Side-chain swaps in a minibinder against a DinB superfamily protein

The target, a DinB superfamily protein, has the sequence MDTIEKASLLRFSELIELLYQASTHPHGFQPFLELPVSEFNLADVALHIHNTTSNAVEAAWIAGPKTDVLIEFVENNLEEGNYIHDYIDNAPPSRFYTLLGDIGRRDSQYLTPRQKLVDKWFDDNQMLDVSSAVISRLENQIAMFSMHRDISAQAFSRDDVLILNELIPPHSTRV

The starting binder is MESFFFSPVFYEMFELMIIAFIIFFSGKGKGTLNIFSDDNMSDEDREFQEKVRRVVEELAEEMERRR

Co-folded model of the target and the binder:
């Protein structure tokens, strides 16, 4: 192993140590979420944990240029009315599903009052599309990885989703 | 043409981060919402963020030299 290969292994080892340390810092996962924002043209990105019954968010790590907008979403409990859960919670795990490509925006006449608040938040903040994946299901909780694009970007394409799926481990290997 | 962020190393690193997150479980005790973003970082959290950024950038530069 030459000197350059040893240097790369040392840097990778440092990164692994930082990933281990992430769990001991309140914001520990935050710096890693910053990485995909510009590469995937995202308005925001979140790792979030929510209750399986109510869909209420219990914890979230959020990054991106529209972080304040997404914090408002979480603080107002809008996730409880996010109808994407009707489609994703029982779908095959460990892949991304998109609002525009896979689910489709529901006609307003079929929305509950809470779902209308989600739809209004989406429109008021000029969001265009969302891509979400369930990464794990624990007891009373679901862990999800979610990304928004606003109208300054294009909807997530099929090729975008294939690339995004490389960011998460295959669900079948979680056991 | 592709950036470091599309290399196999980047995807492996991000998968490991997701696995670490899955293993991590923070407090079910209270039900108080916890939101973590740039807006509420302590100085210690900012120092950790800078360390992560530096190591990632150094790794990306080393990977570029190997091409």
């Amino acid at each position: 192993m030459d000197t350059i290969e040893k240097a790369s292994l040392l840097r990778f080892s440092e990164l692994i140590e930082l990933l281990y340390q992430a769990s001991t810092h309140p914001h520990g996962f935050q710096p890693f979420l910053e990485l995909p924002v510009s590469e995937f043209n995202l308005a925001d990105v979140a790792l979030h944990i929510h209750n399986t019954t109510s869909n209420a968010v219990e914890a979230a790590w959020i990054a991106g240029p529209k972080t304040d907008v997404l914090i408002e979403f979480v603080e107002n409990n809008l996730e409880e009315g996010n109808y994407i859960h009707d489609y994703i919670d029982n779908a095959p795990p460990s892949r991304f599903y998109t609002l525009l490509g896979d689910i489709g925006r529901r006609d307003s006449q079929y929305l509950t009052p809470r779902q209308k608040l989600v739809d209004k938040w989406f429109d008021d903040n000029q969001m265009l599309d969302v891509s979400s994946a369930v990464i794990s299901r624990l007891e009373n909780q679901i862990a999800m990885f979610s990304m928004h694009r606003d109208i300054s970007a294009q909807a997530f394409s099929r090729d975008d989703v294939l690339i995004l799926n490389e960011l998460i481990p295959p669900h079948s290997t979680r056991v | 043409m592709e950036s470091f962020f599309f290399s196999p190393v980047f995807y492996e690193m991000f998968e490991l981060m997701i696995i670490a997150f899955i293993i991590f479980f923070s407090g079910k005790g209270k039900g108080t919402l916890n939101i973590f973003s740039d807006d509420n970082m302590s100085d210690e959290d900012r120092e950790f963020q800078e360390k992560v950024r530096r190591v990632v950038e150094e790794l990306a530069e080393e990977m570029e030299r190997r091409r």

All structures and effects described here come from computation, and none has been checked by experiment.

The first mutant is I19E+N34G+Q49Y. In the starting binder, Ile19 touches target Pro169, loop residue Asn34 makes a backbone hydrogen bond to target Ala60, and Gln49 in the second helix meets target Pro31. The mutant comes out far ahead in the prediction and becomes the baseline. Glu19 keeps the proline contact, Gly34 adds a backbone bond to target Glu58, and Tyr49 spreads across target Gln30, Pro31 and Glu34. Better pairing with the target's strand and broader cover by the ring may both help, but their shares cannot be separated.

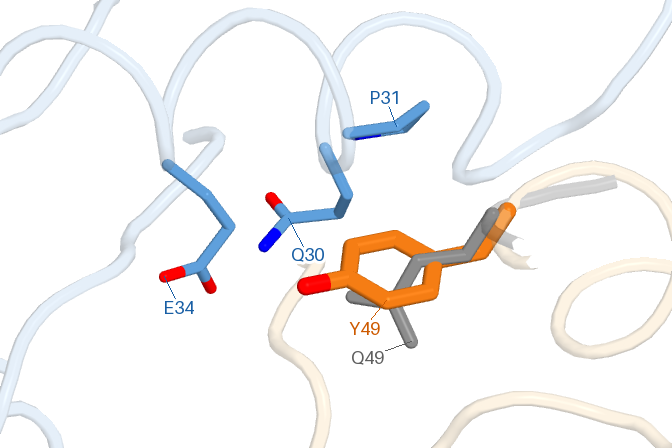
Q49Y beside target Gln30, Pro31 and Glu34, with the old side chain gray, the new one orange and target residues blue. Throughout, dashed lines are the polar contacts of just the one model drawn; the discussion ignores those that don't recur across predictions.

In F25L+E44Y, binder Phe25 starts out among target Ile49, Ser136, Leu138 and residues 141 to 143, while Glu44 only grazes target His25. The pair is predicted to be neutral, and the baseline stays. Leu25 retains only Ile49, whereas Tyr44 gains a hydrogen bond to His25, so a loss and a gain may cancel.

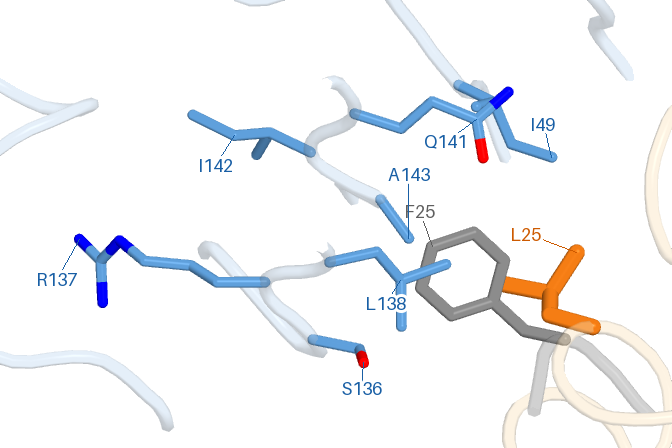
F25L with target Ile49, Ser136 to Leu138 and Gln141 to Ala143.

F10L replaces a ring in the binder's first helix that lies against target Leu35, Glu39 and Leu167. The modelled interaction is essentially unchanged, and the swap is not kept. Leu10 merely brushes Glu39, which suggests that the ring's contacts are dispensable here.

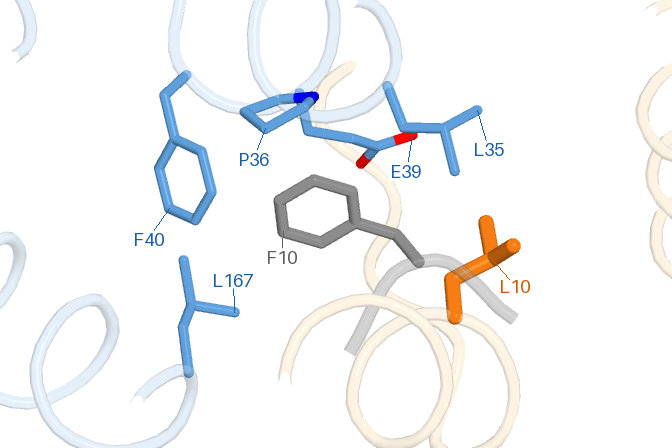
F10L near target Leu35, Pro36, Glu39, Phe40 and Leu167.

E15R+F48Y alters both helices. Binder Glu15 touches target Leu167 and Pro169, and Phe48 rests on target Leu18, Gln21, Ala22, His25, Gly28 and Pro31. The modelled interaction gets stronger, and both swaps enter the baseline. Arg15 hydrogen-bonds to the backbone of target Glu166, an acidic neighbour that should suit a positive charge. Tyr48 keeps most of the ring contacts and adds hydrogen bonds to the backbone of Leu18 and Ala22. Either swap could account for the gain.

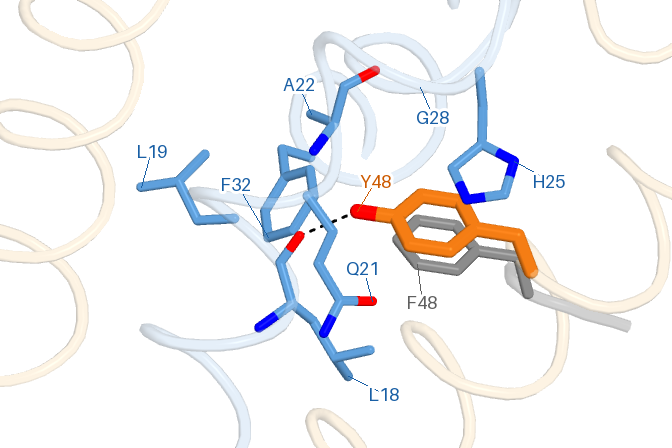
F48Y among target Leu18, Leu19, Gln21, Ala22, His25, Gly28 and Phe32.

F5Y+V9Q lies near the binder's N-terminus, where Phe5 touches target Glu39 and bonds to it through the backbone, and Val9 meets target Phe12. This mutant comes out ahead in the prediction and is carried forward. Tyr5 loses the hydrogen bond but reaches target Leu35, and Gln9 still meets Phe12. With other contacts both appearing and disappearing nearby, no clear cause emerges.

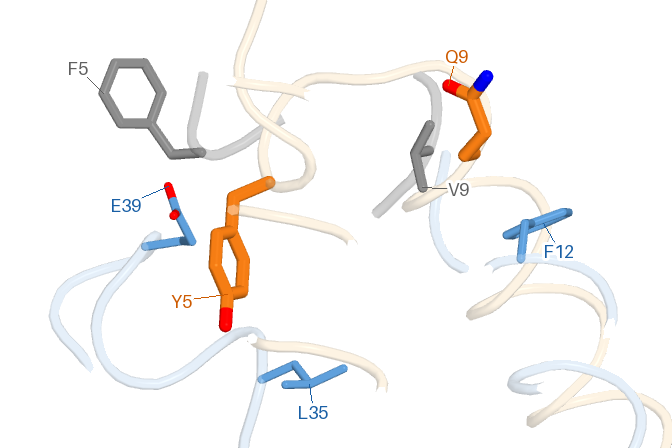
F5Y and V9Q with target Phe12, Leu35 and Glu39.

L33Q+D39K changes the loop between the binder's helices, where Leu33 leans on target Glu58 and Asp39 hardly reaches target Ile71. The prediction puts it level with the baseline, which is retained. Gln33 makes only faint contact, while Lys39 touches target Thr67 and Ile71 and forms a salt bridge with Asp68. That bridge may be too exposed to add much, or may be offset by the loss of the leucine.

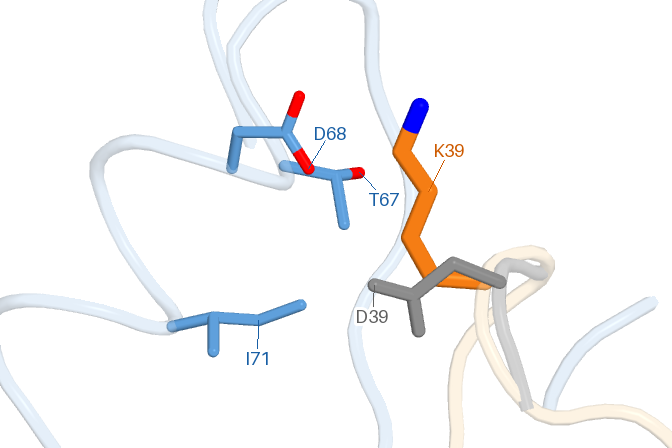
D39K beside target Thr67, Asp68 and Ile71.

V55L enlarges a residue of the second helix that fits against target Arg11, Glu14, Leu15 and Leu18. The swap is predicted to be deleterious and is dropped. Despite its greater length, Leu55 loses Leu18, so the compact valine probably fits better between the two proteins' helices.

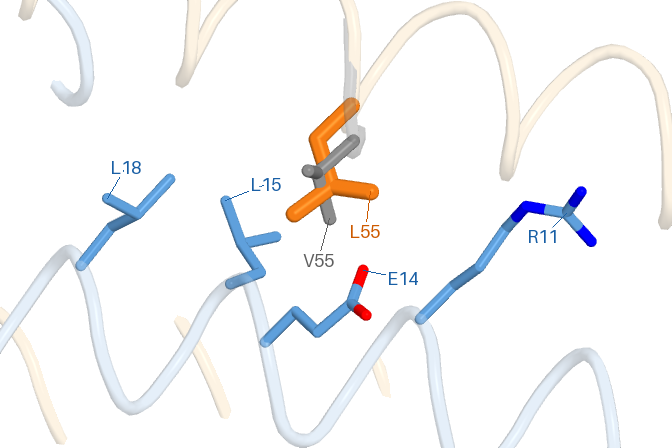
V55L against target Arg11, Glu14, Leu15 and Leu18.

R15Y+G34Q revisits earlier sites. In this baseline, binder Arg15 lies along target residues 166 to 169, with a hydrogen bond and a salt bridge to Glu166, and Gly34 pairs with the backbone of target Glu58 and Ala60. The modelled interaction gets weaker, so the baseline stands. Tyr15 touches target Ile168, Pro169 and Pro170 but gives up both polar links, a plausible cost. Gln34 keeps the backbone bonds, though the loop may prefer glycine's flexibility.

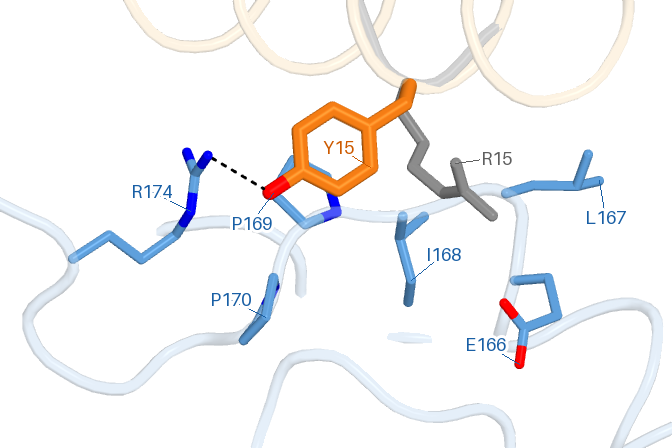
R15Y near target Glu166 to Pro170 and Arg174.

In F36N+E62R, binder Phe36 initially sits against target Pro26, His27 and Trp61, and Glu62 touches target Ala7 and forms a salt bridge with Arg11. The mutant falls far behind in the prediction and is discarded. Asn36 preserves the backbone bonds to target Ala60 and Ile62 but loses Pro26, and Arg62 brings a positive charge close to Arg11. Lost aromatic packing and charge repulsion are both likely contributors.

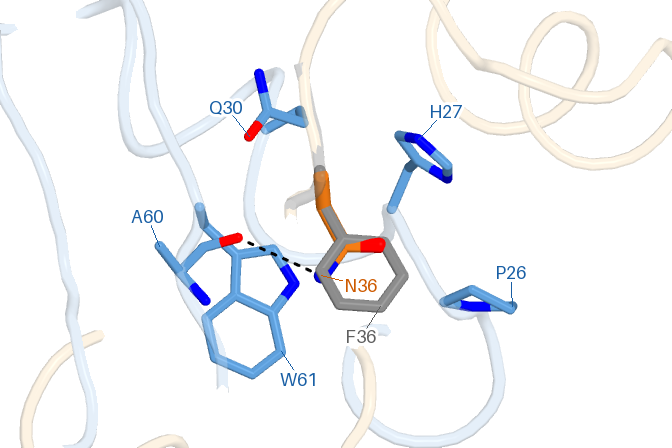
F36N with target Pro26, His27, Gln30, Ala60 and Trp61.

F21Y+F24K changes neighbouring rings on the first helix. Binder Phe21 nestles among target Phe29, Leu47, Ile49, Trp61 and Ile135, and Phe24 covers target Ser23, Phe29 and Trp61. The modelled interaction gets much weaker, and neither swap is kept. The binder shifts position, Tyr21 loses Leu47 and Ile135, and Lys24 only skims target Ser23 and Thr24. This largely nonpolar site probably accommodates a hydroxyl or a charge poorly.

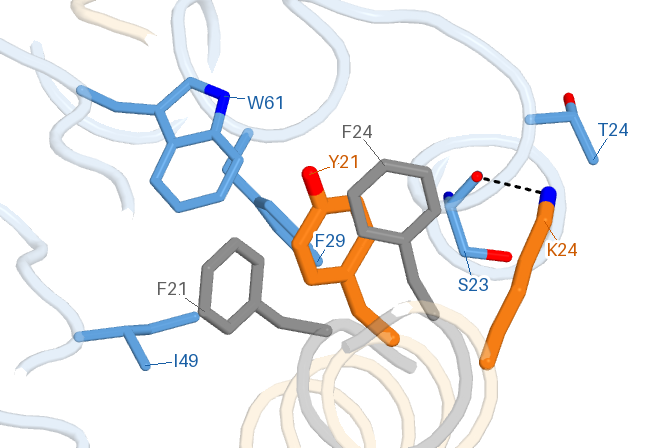
F21Y and F24K with target Ser23, Thr24, Phe29, Ile49 and Trp61, the old binder laid onto the new pose.

Q9I+E19D swaps binder Gln9, which touches target Phe12, and Glu19, which touches target Pro169. It comes out behind in the prediction and is set aside. Ile9 and Asp19 keep the same partners, so the contacts do not explain the result. One possibility is that both residues favor a helix less than those they replace.

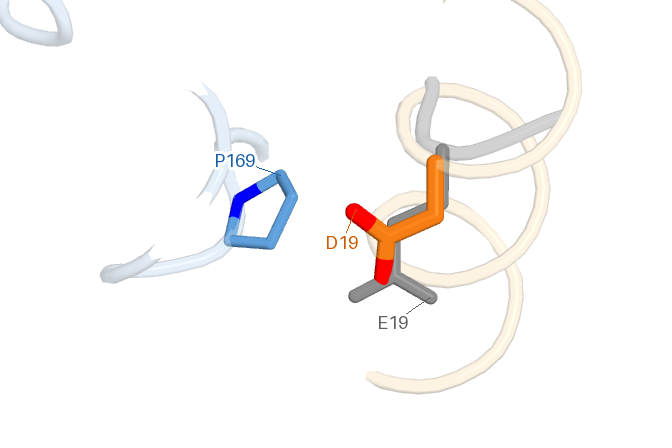
E19D beside target Pro169.

In G34I+R66Y, the starting points are binder Gly34, paired with the target's strand, and Arg66, which lies against target Ile4 and Glu5. The pair is predicted to be strongly deleterious, leaving the baseline in place. Ile34 retains the backbone bonds, while Tyr66 touches only Ile4. Removing a positive charge beside Glu5 may hurt, and a branched residue may strain the loop, although neither replacement of Gly34 is tested alone.

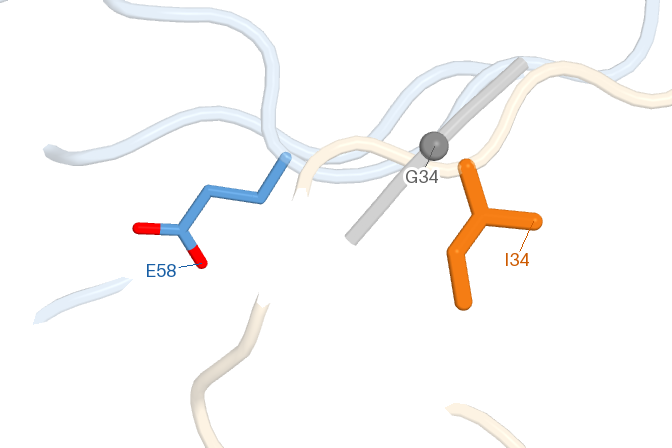
G34I next to target Glu58.

Q9E+E12Q moves a negative charge along the binder's first helix, between residues that both touch target Phe12. The predicted effect is neutral, and the baseline is unchanged. Both new side chains still meet Phe12, probably because glutamate and glutamine offer the ring much the same shape.

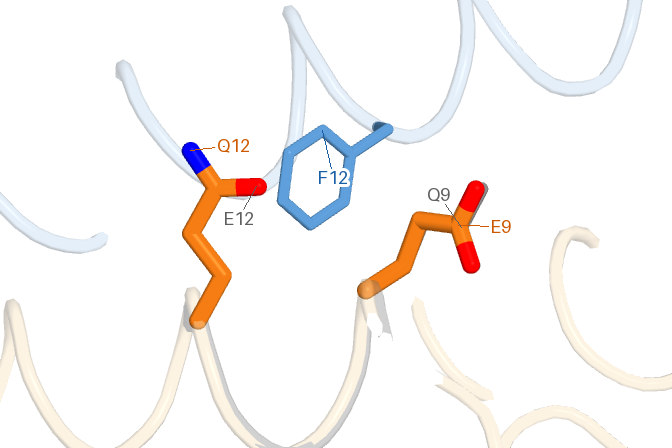
Q9E and E12Q around target Phe12.

I22M+F24I replaces binder Ile22, which contacts target Ile135 and Ser136, and Phe24, which covers target Ser23, Phe29 and Trp61. The modelled interaction weakens, and the mutant is dropped. Met22 keeps its partners, but Ile24 no longer reaches Trp61. Lys24 also lacks that contact, which suggests that position 24 needs a large ring and not just a nonpolar side chain.

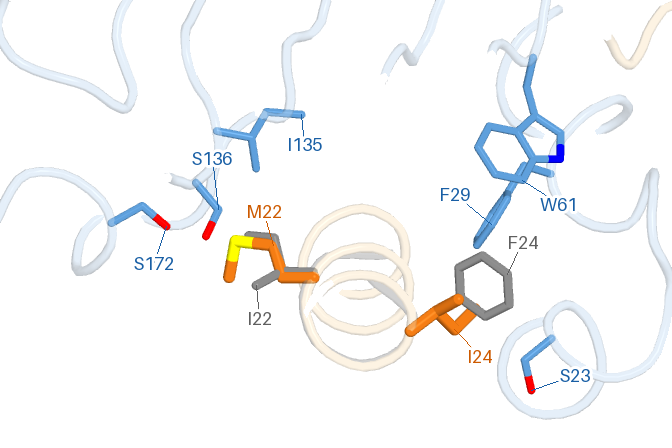
F24I and I22M with target Ser23, Phe29, Trp61, Ile135, Ser136 and Ser172.

D39I+N40Y+D45W puts bulkier residues at three polar binder positions. Asp39 lies at the edge of target Ile71, while Asn40 and Asp45 both hydrogen-bond to target His27. This mutant comes out far behind in the prediction and is not carried forward. Its placement on the target is too uncertain for new contacts to be read. Since position 39 tolerates lysine in an earlier mutant, disruption of the bonds around His27 is the likelier cause.

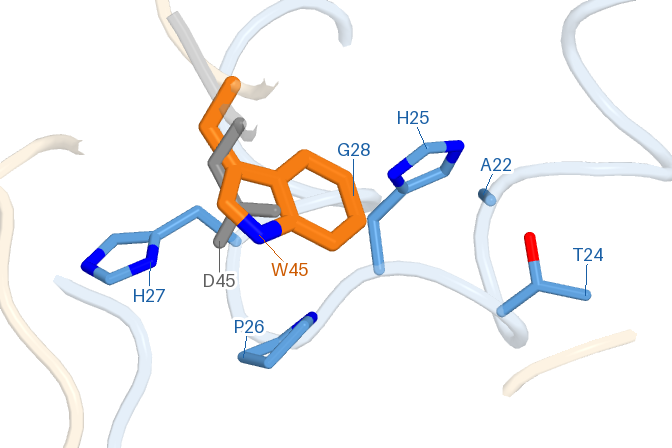
D45W near target Ala22 and Thr24 to Gly28, the mutant laid onto the earlier design's pose.

F14I exchanges a ring in the first helix that contacts target Pro36, Phe145 and Leu167. The swap is predicted to be beneficial and joins the baseline. Ile14 gives up Phe145, keeps the other partners and gains target Leu35, Glu39 and Phe40. The smaller, branched side chain appears to seat better against this target helix.

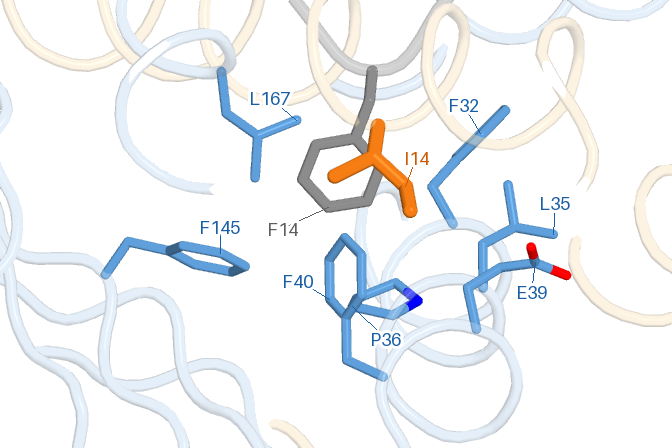
F14I among target Phe32, Leu35, Pro36, Glu39, Phe40, Phe145 and Leu167.

F6W+T32P+F36Y alters three binder loop residues. Phe6 touches target Glu39 and Ile163, Thr32 meets target Ala59 and Trp61, and Phe36 sits against target Pro26, His27 and Trp61. The prediction places this mutant behind the baseline, which is kept. Trp6 retains only Ile163, Pro32 has no consistent partner, and Tyr36 preserves the old contacts. The losses at positions 6 and 32 are the more evident explanation, though the added hydroxyl could also contribute.

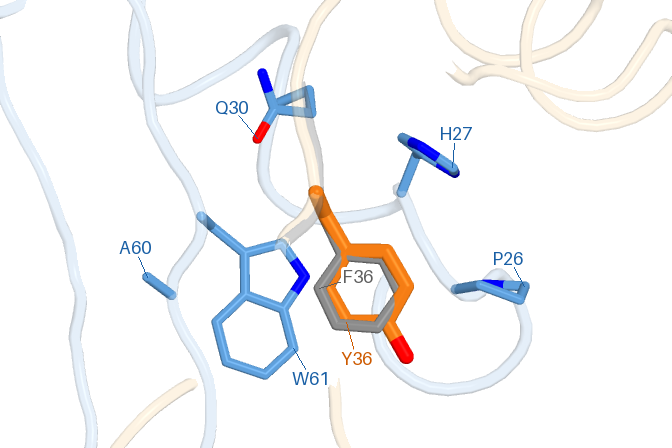
F36Y with target Pro26, His27, Gln30, Ala60 and Trp61.

V56I lengthens a residue of the second helix that touches target Leu15. The modelled interaction holds steady, and the swap is not adopted. Ile56 also reaches target Leu35, so there seems to be room for the extra carbon but little reward.

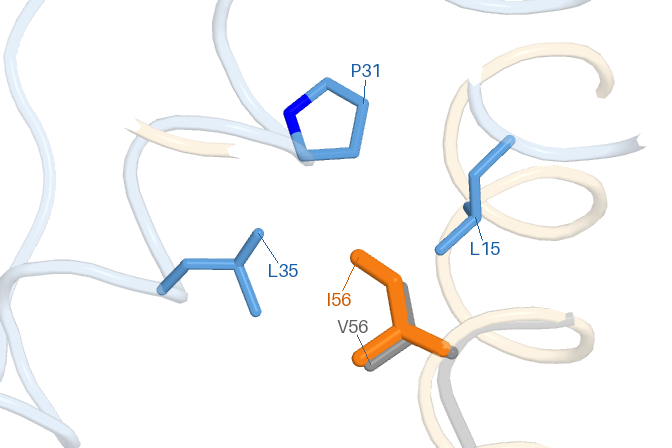
V56I near target Leu15, Pro31 and Leu35.

The best design overall is F5Y+V9Q+F14I+E15R+I19E+N34G+F48Y+Q49Y, which comes out far ahead of the start in the prediction and has a confidently modelled interface. Its sequence is MESFYFSPQFYEMIRLMIEAFIIFFSGKGKGTLGIFSDDNMSDEDREYYEKVRRVVEELAEEMERRR

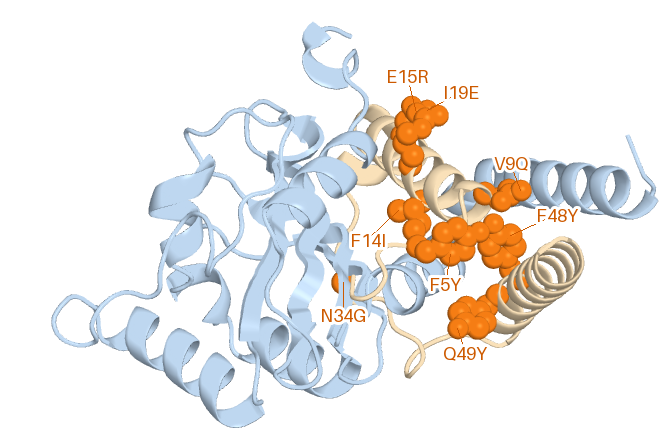
The whole final complex, with the target pale blue, the binder pale orange and side chains that differ from the start as orange spheres.

For this target, the predictions favor a binder whose first helix supplies well-fitted nonpolar side chains: isoleucine at 14 near target Leu35 and Pro36, and phenylalanine at 21 and 24 against target Phe29 and Trp61. Arginine at 15 suits the neighbourhood of target Glu166. In the binder's loop, they favor Gly34 and Phe36 pairing with the target's strand, with Asn40 and Asp45 nearby bonding to target His27. The second helix does well with tyrosines at 48 and 49, a compact valine at 55, glutamate at 62 near target Arg11 and arginine at 66 near target Glu5. Binder positions 10 and 56 tolerate modest changes in size.

The predictions argue against leucine at binder position 55, polar groups at 21 and 24, bulky residues at 34 or around target His27, and positive charge facing target Arg11. Only the preferences at positions 14 and 55 and the tolerance at 10 and 56 rest on single swaps; the rest are inferred from combined ones.